# Side-chain swaps in an antibody against a Xanthomonadales protein

A glutamate on one of the target's strands stood out at this site, ringed in the starting complex by arginine, asparagine and tyrosine from the antibody's heavy chain. The target was a polyhydroxyalkanoic acid system family protein from a Xanthomonadales bacterium, and the binder was an Fv. All structures and binding outcomes here were computed predictions, and none was measured experimentally.

Target sequence: MSSILIIHQHNCSKNEACQRAEHMLDDIANDYNLKIEHDGDGQIYFSGSGIQGEVEINHEEIHISASLGFLMLAFKPIISDKIKNKLEEIF

Starting Fv: VH: QVKLVESGGGVVQPGRSLRLSCEASGFTVSKYRMHWVRQAPGKGLEWVAVITGREGNTYYADSVKGRFTISRDNSKNTVFMQMDSLRAEDTAVYYCHRFSRQFGKANDYWGQGTLVTVSS VL: DIQMTQSPSTLSASVGDRVTITCRASQSIFFNLAWYQQKAGKAPKLLIYKASKLQSGVPSRFSGSGSETDFTLTISSLQPDDVATYYCQQYQIPPRTFGQGTKVEIK

The two are predicted to dock like this:
């Protein structure tokens, strides 16, 4: 098992950060055929074959954590870079 | 004020069914993951099931999969657990639980629990 | 499934003692770990989340540390009110498994 942890700063309000995070995850889910699950208070979960993770939004930061299955290990740098780039684009 | 109240526990024979209810107040149940956690007498906590907030997806512990069904009725702001084919090892206090995180804070709410006893 | 192994199972200490409880995950959960306190006959109560963040209303003598697979709950100066059973729980992936529990007693 391998893991990705990304912490990204934001200056958005609660509602704006949640809306942007939801938009970002919709884009990523479409690209990678991921299942997205939403809970209140800015918690979003994503899962697919070989990847499982969570987005948590706080006042100043967005935290993304993902567990990668063995077969996805080679793609860790690519997936991490994709997430970082999307965060820069959105926030 | 957030409150969770479980009901529906009782004494039943093996192979029978029970339906547990968790009535929530102070928040909208369909916005949050809602969990069932159980504790057999003198034993530790065991996570049992979850229903997700927006999507209503369900996940179960292996020990109950195929026998228990978590559901909710949003008009009653209530989560249910249908427990079929009950076994002696299902004897426990069953708690309804909400754990959520927001903006650097955590929200932790438990009900008082309802006792299920499966005994011949 | 992720197994959570707590130690010790039982701990007896004097008032004022520093108490340490450990929790080990069978695979990385990053910092997605919670500590719960449960007093006899009561529902559990959250003490610590994200491995180290103190829940509101919890005394500052409680602290948590660790990441990935190895985690510690510390009570810096044990008080009579801390007699309880303590559980760790991972919430990285379902099933959100608990440790077996640690019963803390005053000697």
């Amino acid at each position: 098992m391998s893991s990705i942890l990304i912490i990204h700063q934001h200056n958005c309000s609660k509602n704006e950060a949640c809306q942007r995070a939801e938009h970002m995850l919709d884009d990523i889910a479409n690209d990678y055929n991921l299942k997205i699950e939403h809970d209140g208070d800015g918690q979003i979960y994503f899962s697919g074959s070989g990847i499982q993770g969570e987005v948590e939004i706080n006042h100043e930061e967005i935290h993304i954590s993902a567990s990668l299955g063995f077969l996805m290990l080679a793609f860790k740098p690519i997936i991490s870079d994709k997430i970082k780039n999307k965060l820069e684009e959105i926030f | 004020q957030v409150k969770l109240v479980e009901s529906g526990g009782g004494v039943v024979q093996p192979g029978r069914s029970l339906r547990l209810s968790c009535e929530a107040s102070g928040f909208t149940v369909s916005k949050y993951r809602m969990h069932w956690v159980r504790q057999a007498p003198g034993k530790g906590l065991e996570w049992v099931a979850v229903i997700t907030g927006r999507e209503g997806n369900t996940y179960y512990a292996d020990s109950v999969k195929g026998r228990f069904t978590i559901s909710r009725d949003n008009s009653k702001n209530t989560v249910f657990m249908q427990m079929d084919s009950l076994r002696a090892e299902d004897t426990a206090v069953y708690y309804c639980h909400r754990f959520s995180r927001q903006f650097g804070k955590a929200n932790d709410y438990w009900g008082q629990g309802t006792l299920v006893t499966v005994s011949s | 499934d992720i197994q959570m192994t707590q130690s010790p199972s039982t701990l007896s200490a004097s008032v004022g003692d520093r108490v340490t409880i450990t929790c080990r995950a069978s695979q990385s959960i990053f910092f997605n770990l919670a500590w719960y306190q449960q007093k006899a006959g009561k529902a559990p109560k959250l003490l610590i989340y994200k491995a180290s963040k103190l829940q509101s209303g919890v005394p500052s003598r409680f602290s948590g540390s660790g990441s990935e697979t190895d985690f510690t709950l510390t009570i810096s100066s044990l008080q009579p009110d801390d007699v309880a059973t303590y559980y760790c729980q991972q919430y990285q992936i379902p099933p959100r498994t608990f440790g077996q529990g640690t019963k803390v007693e005053i000697k």

Antibody residues carry HC or LC for the heavy or light chain, and unprefixed residues belong to the target. Numbering runs sequentially along each chain, not by an antibody scheme. Each variant was compared with its parent, the best design at that point.

## 1. HC Q102Y

With HC Q102Y, the Fv was predicted to bind about as well as the parent. In CDR-H3, HC Gln102 had rested against Asp41. The tyrosine kept that contact and also reached Lys14, but the extra reach brought no evident benefit, and the glutamine stayed.

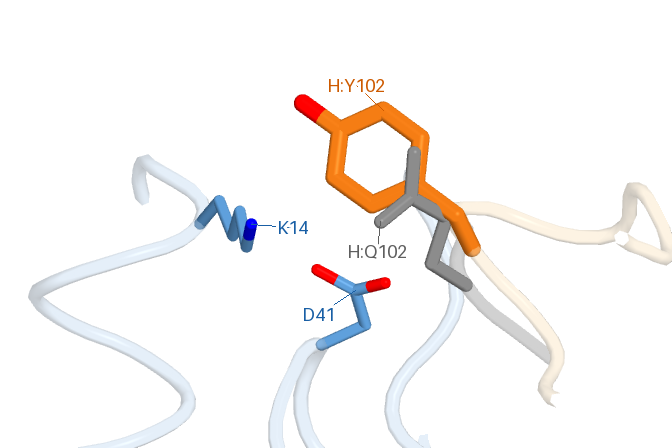
HC Q102Y beside Lys14 and Asp41, with the old side chain in gray, the new one in orange and target residues in blue. Dashes in these pictures mark polar contacts in a single prediction; some don't hold up in repeat predictions, and the text doesn't count them.

## 2. LC Y91N

LC Y91N left predicted binding essentially unchanged. LC Tyr91, in CDR-L3, had only grazed Glu54, and asparagine made no lasting contact. Elsewhere, HC Ser100 and HC Asn107 gained hydrogen bonds to Asp41 while HC Arg101 and HC Phe103 lost some packing, changes that may have cancelled out. The swap was not kept.

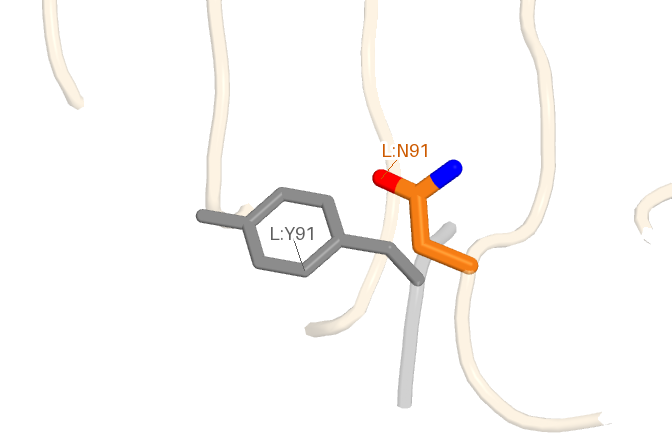
LC Y91N, with no target residue near enough to draw.

## 3. LC Q27M

The LC Q27M variant was predicted to bind neither better nor worse. Glutamine and methionine at this CDR-L1 position both lay against Met1 at the target's N-terminus, a contact that seemed indifferent to the change in polarity. The parent stood.

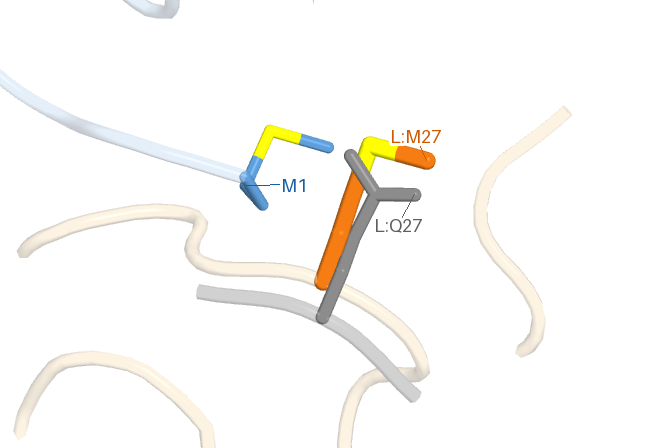
LC Q27M next to Met1.

## 4. LC Q92F

LC Q92F was predicted to bind far better and became the parent. In CDR-L3, LC Gln92 had hydrogen-bonded to Ser67, whereas the phenylalanine lay across both Ser67 and Gly53. A glycine leaves a strand's backbone exposed, which probably offered the ring a flat seat.

LC Asn32 also gained a hydrogen bond to Glu54. Polar contacts around Asp39 and Asp41 were reshuffled, with HC Arg33 trading its salt bridge to Asp39 for a backbone hydrogen bond.

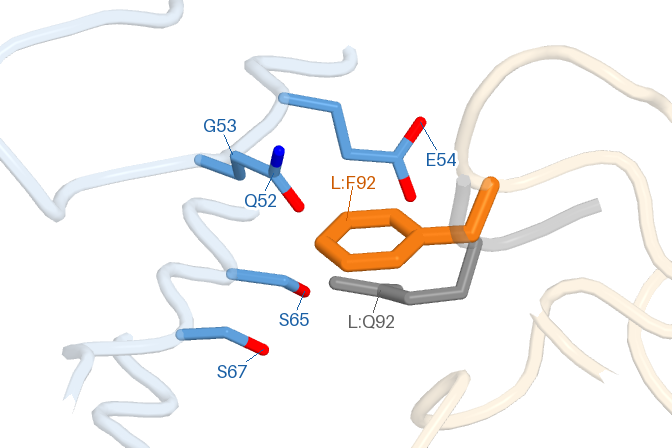
LC Q92F among Gln52, Gly53, Glu54, Ser65 and Ser67.

## 5. HC F103D

The HC F103D swap made predicted binding worse and was dropped. HC Phe103, in CDR-H3, had nestled among Lys14, Cys18, Asp41, Ile57 and His59, where a helix meets a strand and loops. Aspartate formed a salt bridge with Lys14 and hydrogen bonds with His59, but gave up Cys18, Asp41 and Ile57. The new polar bonds apparently did not repay the lost packing.

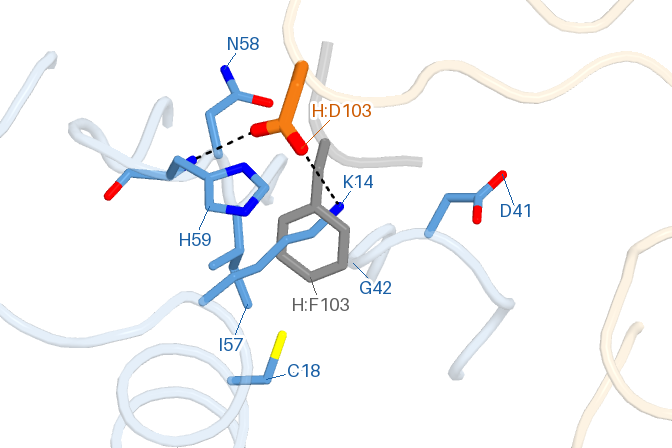
HC F103D with Lys14, Cys18, Asp41, Ile57 and His59.

## 6. HC F103N

HC F103N was predicted to bind far worse, so the parent remained. Of the ring's former neighbours, asparagine held only His59, and the backbone hydrogen bond from HC Gly104 to Asn58 was lost, as it had been with aspartate. Having no charge to pair with Lys14 may explain the steeper fall.

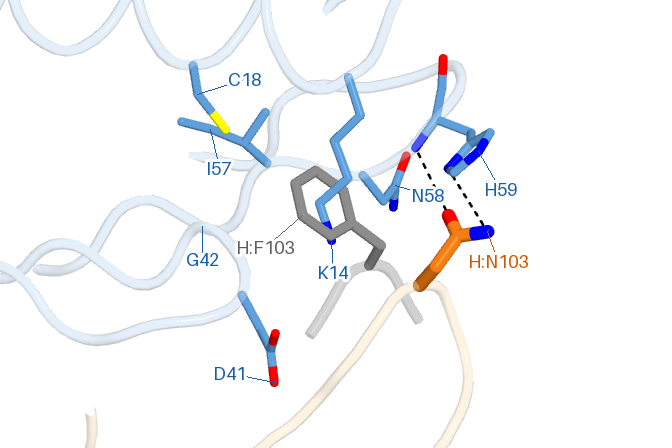
HC F103N with Lys14, Cys18, Ile57, Asn58 and His59.

## 7. LC F30Q

Predicted binding was far worse with LC F30Q, which was set aside. In CDR-L1, LC Phe30 had covered Ser3, Ser65, Ala66 and Ser67, a patch of small strand residues. Glutamine still touched Ser3 and hydrogen-bonded to Ser65 and the Ile4 backbone. However, LC Phe92 came off Gly53, and LC Asn32 and LC Lys50 lost hydrogen bonds, so the cost may have lain in disturbing other light-chain contacts.

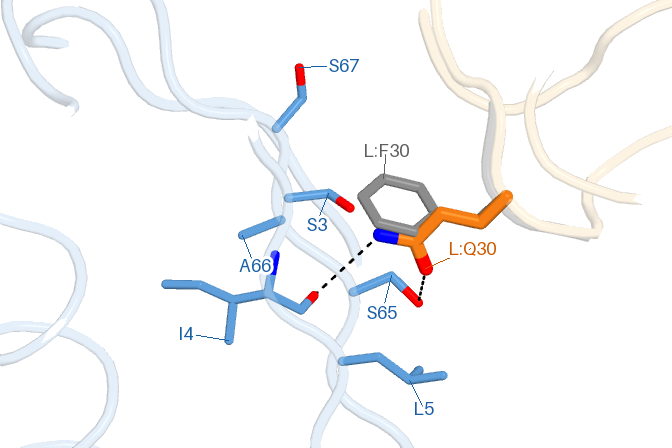
LC F30Q over Ser3, Ile4, Ser65, Ala66 and Ser67.

## 8. HC F103H

The Fv carrying HC F103H was predicted to bind much worse and went no further. Histidine packed against His59 and hydrogen-bonded to it, but let go of Lys14, Cys18, Asp41 and Ile57. A ring alone seemed insufficient, suggesting that this niche preferred the larger, nonpolar face of phenylalanine.

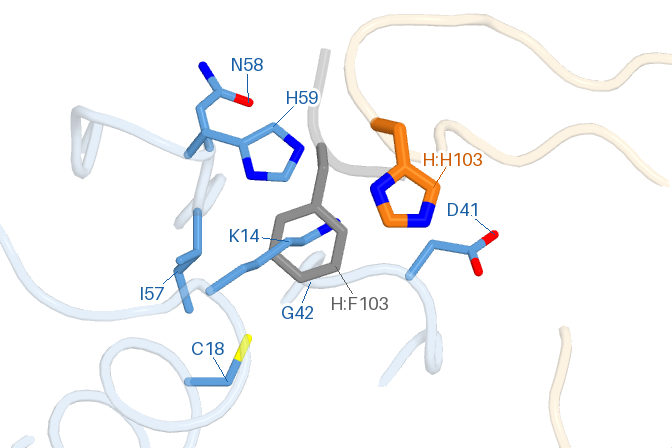
HC F103H with Lys14, Cys18, Asp41, Ile57 and His59.

## 9. LC Y91I

LC Y91I was predicted to bind far worse, and the tyrosine was retained. LC Tyr91 had merely brushed Tyr45 in this parent, and isoleucine scarcely reached Glu54, so the direct contacts did not explain the drop. HC Arg101 lost its hold on Gln43 and Tyr45, and HC Thr52 left Glu37. The β-branched side chain may have unsettled nearby loops in a way that asparagine, in an earlier parent, had not.

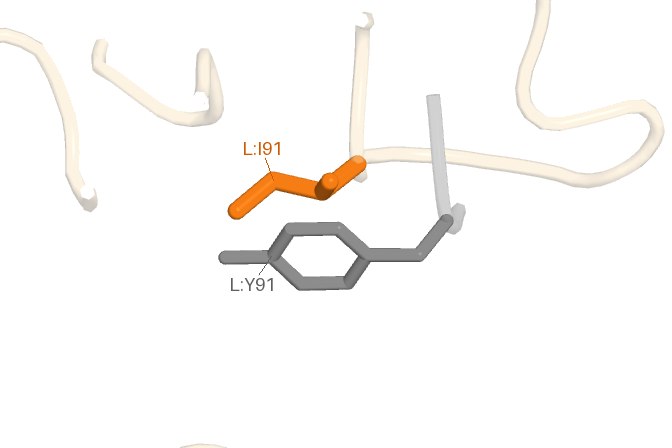
LC Y91I, with no target residue close enough to show.

## 10. HC Y59F

Removing a hydroxyl through HC Y59F made predicted binding far worse, and the swap was discarded. HC Tyr59, in CDR-H2, had both packed against and hydrogen-bonded to Glu37, the glutamate ringed by the heavy chain. Phenylalanine hardly touched it. With no other contact changing, the hydroxyl's bond to the carboxylate was the likeliest thing missed.

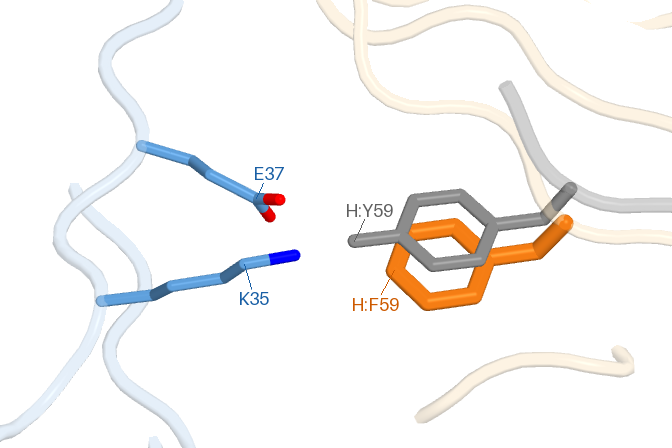
HC Y59F near Lys35 and Glu37.

## 11. LC F30Y

LC F30Y, which added a hydroxyl, was predicted to bind far worse and was not adopted. Tyrosine kept Ser3 and Ser67 and hydrogen-bonded to the latter, but lost Ser65 and Ala66. The bond from LC Asn32 to Glu54 also went. Making room for the hydroxyl probably displaced the ring.

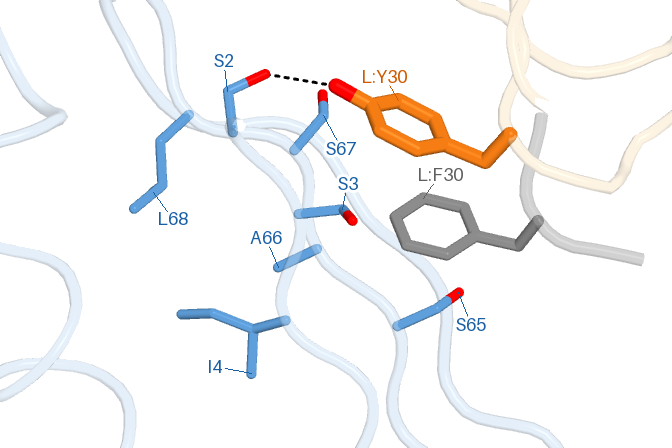
LC F30Y over Ser3, Ser65, Ala66 and Ser67.

## 12. HC R101I

HC R101I was predicted to bind better and was carried forward alongside LC Q92F. In CDR-H3, HC Arg101 had leaned on Gln43, hydrogen-bonded to Tyr45 and formed a salt bridge with Glu54. Isoleucine made only a backbone hydrogen bond to Gln43.

Its neighbours gained, however: HC Gln102 met Gly40 and bonded to the Gly42 backbone, and HC Phe103 reached Gly42. The shorter side chain may have let CDR-H3 settle against this target loop, outweighing the lost salt bridge and some light-chain contact with Glu54 and Ser67.

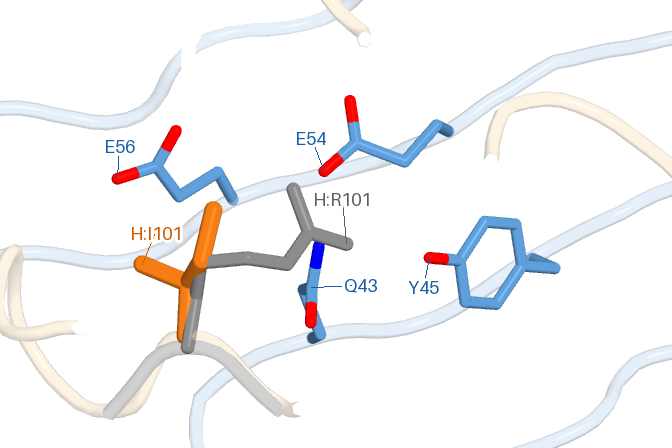
HC R101I with Gln43, Tyr45, Glu54 and Glu56.

## 13. HC R54W

The prediction for HC R54W was far worse binding, so the arginine stayed. HC Arg54, in CDR-H2, had formed salt bridges with Glu22 and Asp41 while lying against His38. Tryptophan found no stable partner, and HC Gln102 lost its bond to Gly42. A bulky neutral ring presumably could not replace a flexible cation between acidic residues.

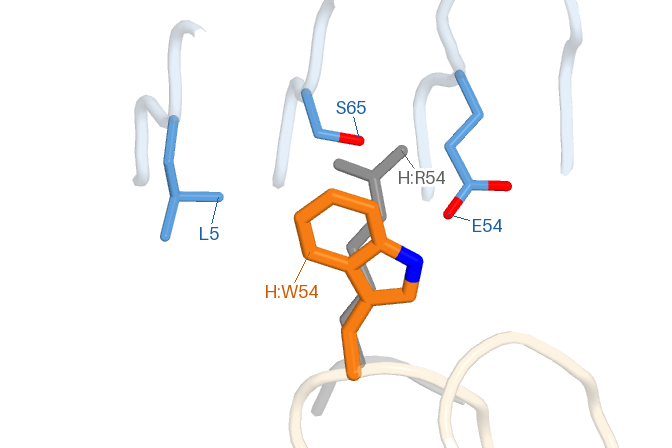
HC R54W, with the old binder laid onto the new pose and the target's Leu5, Glu54 and Ser65 drawn.

## 14. LC K50G

LC K50G was predicted to bind far worse and was rejected. LC Lys50, in CDR-L2, had lain along Glu56 and paired with its charge. Glycine made no steady contact, and the Fv docked differently, suggesting that the lysine had helped set its orientation.

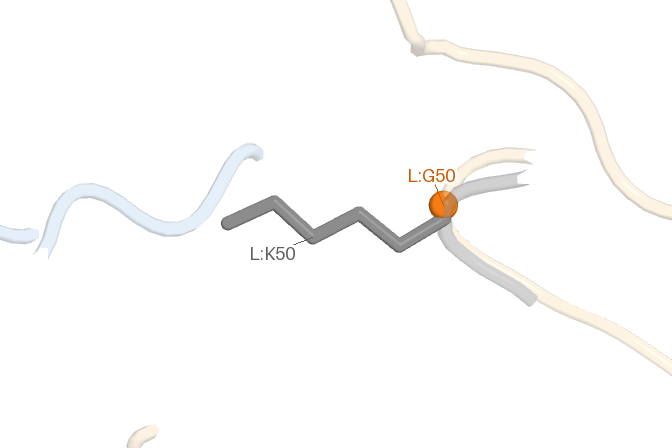
LC K50G, with the old binder laid onto the new pose and no target residue near enough to draw.

## 15. LC F30W

Enlarging the ring with LC F30W gave much worse predicted binding, and the parent was unchanged. Tryptophan kept Ser3 and Ser65, added Ile4 and Leu5, and hydrogen-bonded to Ser67. It lost Ala66, though, and HC Ile101 lost its backbone bond to Gln43. Its bulk may have won local contact at the expense of the overall fit.

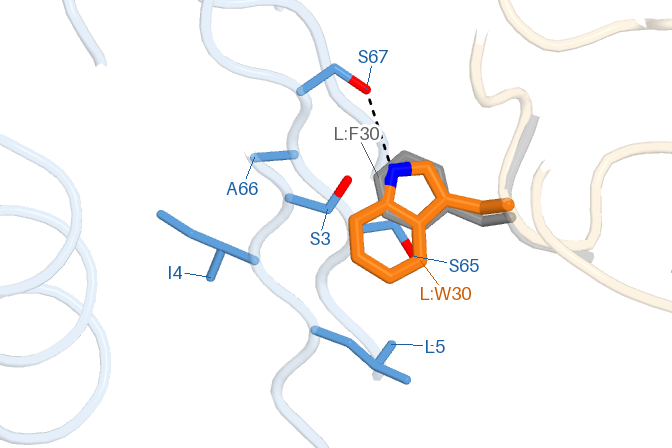
LC F30W over Ser3, Ile4, Leu5, Ser65, Ala66 and Ser67.

## 16. HC R33F

With HC R33F, the Fv was predicted to bind better, making it the new parent. In CDR-H1, HC Arg33 had formed a salt bridge with Glu37 and packed against Asp39 and Tyr45. Phenylalanine gave up the charge pair but spread over Glu37, His38, Asp39 and Tyr45, keeping the backbone bond to Asp39.

Backbone hydrogen bonds also appeared from HC Gly53 to His38 and from LC Tyr91 to Tyr45, and LC Phe92 regained Ser67. Acidic as it was, this strand seemed to reward a close fit more than another positive charge.

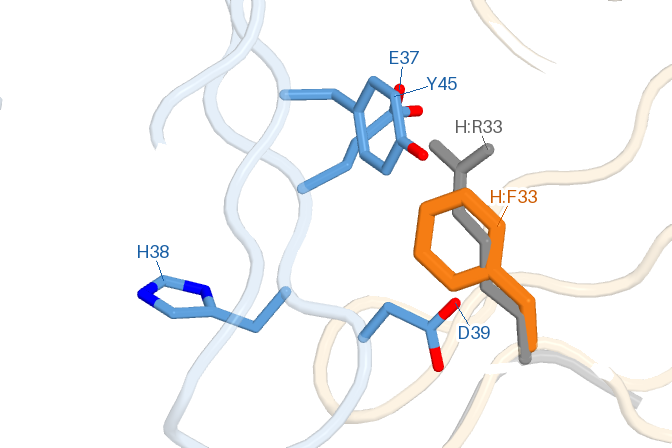
HC R33F against Glu37, His38, Asp39 and Tyr45.

## 17. LC F30N

LC F30N was predicted to bind about the same as the parent and was not taken up. Asparagine only skimmed Ser3, Ser65, Ala66 and Ser67, which the ring had covered. CDR-H3 gained packing with Glu56 and backbone bonds to Ile57 and Asn58, perhaps offsetting this and other lost packing. A ring was thus apparently dispensable in this parent. The contacts did not settle why glutamine had fared so poorly in an earlier one.

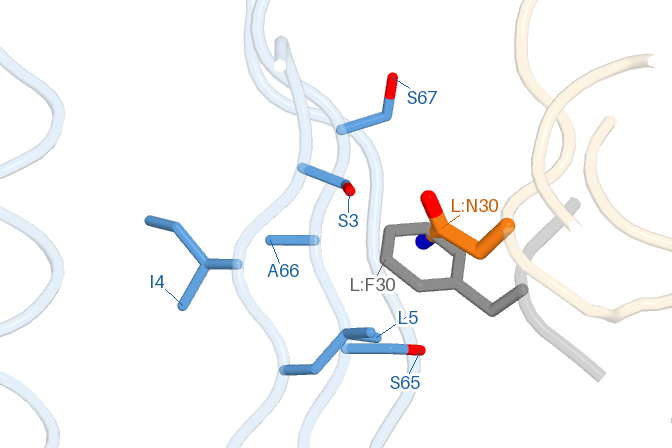
LC F30N over Ser3, Ser65, Ala66 and Ser67.

## The resulting design

The best design combined LC Q92F + HC R101I + HC R33F. It was predicted to bind far better than the starting Fv, with a confidently modelled interface.

Final Fv: VH: QVKLVESGGGVVQPGRSLRLSCEASGFTVSKYFMHWVRQAPGKGLEWVAVITGREGNTYYADSVKGRFTISRDNSKNTVFMQMDSLRAEDTAVYYCHRFSIQFGKANDYWGQGTLVTVSS VL: DIQMTQSPSTLSASVGDRVTITCRASQSIFFNLAWYQQKAGKAPKLLIYKASKLQSGVPSRFSGSGSETDFTLTISSLQPDDVATYYCQQYFIPPRTFGQGTKVEIK

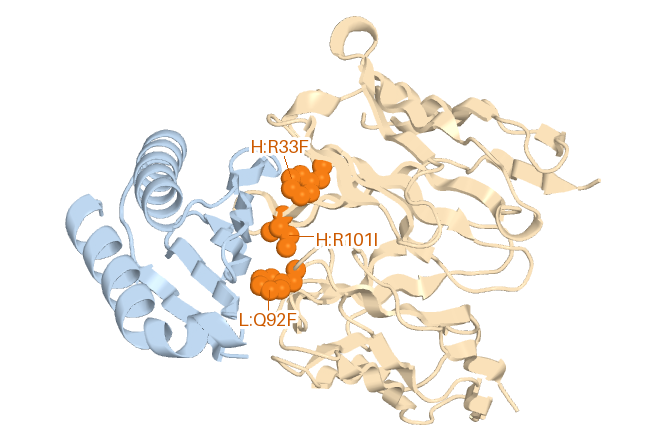
The whole final complex, with the target in pale blue, the binder in pale orange and the side chains of LC Q92F + HC R101I + HC R33F as orange spheres.

## What the target wanted

The predictions favored phenylalanine at LC 92 over Gly53 and Ser67, at HC 33 along Glu37 to Asp39 and Tyr45, and at HC 103 among Lys14, Cys18 and Ile57. At HC 101 they preferred isoleucine to arginine, apparently for the fit of the surrounding loop.

They also favored keeping particular polar partners for the target's acids: HC Arg54 for Glu22 and Asp41, LC Lys50 for Glu56, and the HC Tyr59 hydroxyl for Glu37. Salt bridges had to be judged individually, since those at HC 33 and HC 101 were given up with a predicted gain.

Besides removing those polar partners, the swaps to avoid were polar replacements at HC 103, isoleucine at LC 91, and glutamine or rings larger than phenylalanine at LC 30, where asparagine was tolerated. Several of these made new hydrogen bonds and were still predicted to bind worse, so an added bond was a poor reason to disturb a side chain that already fitted.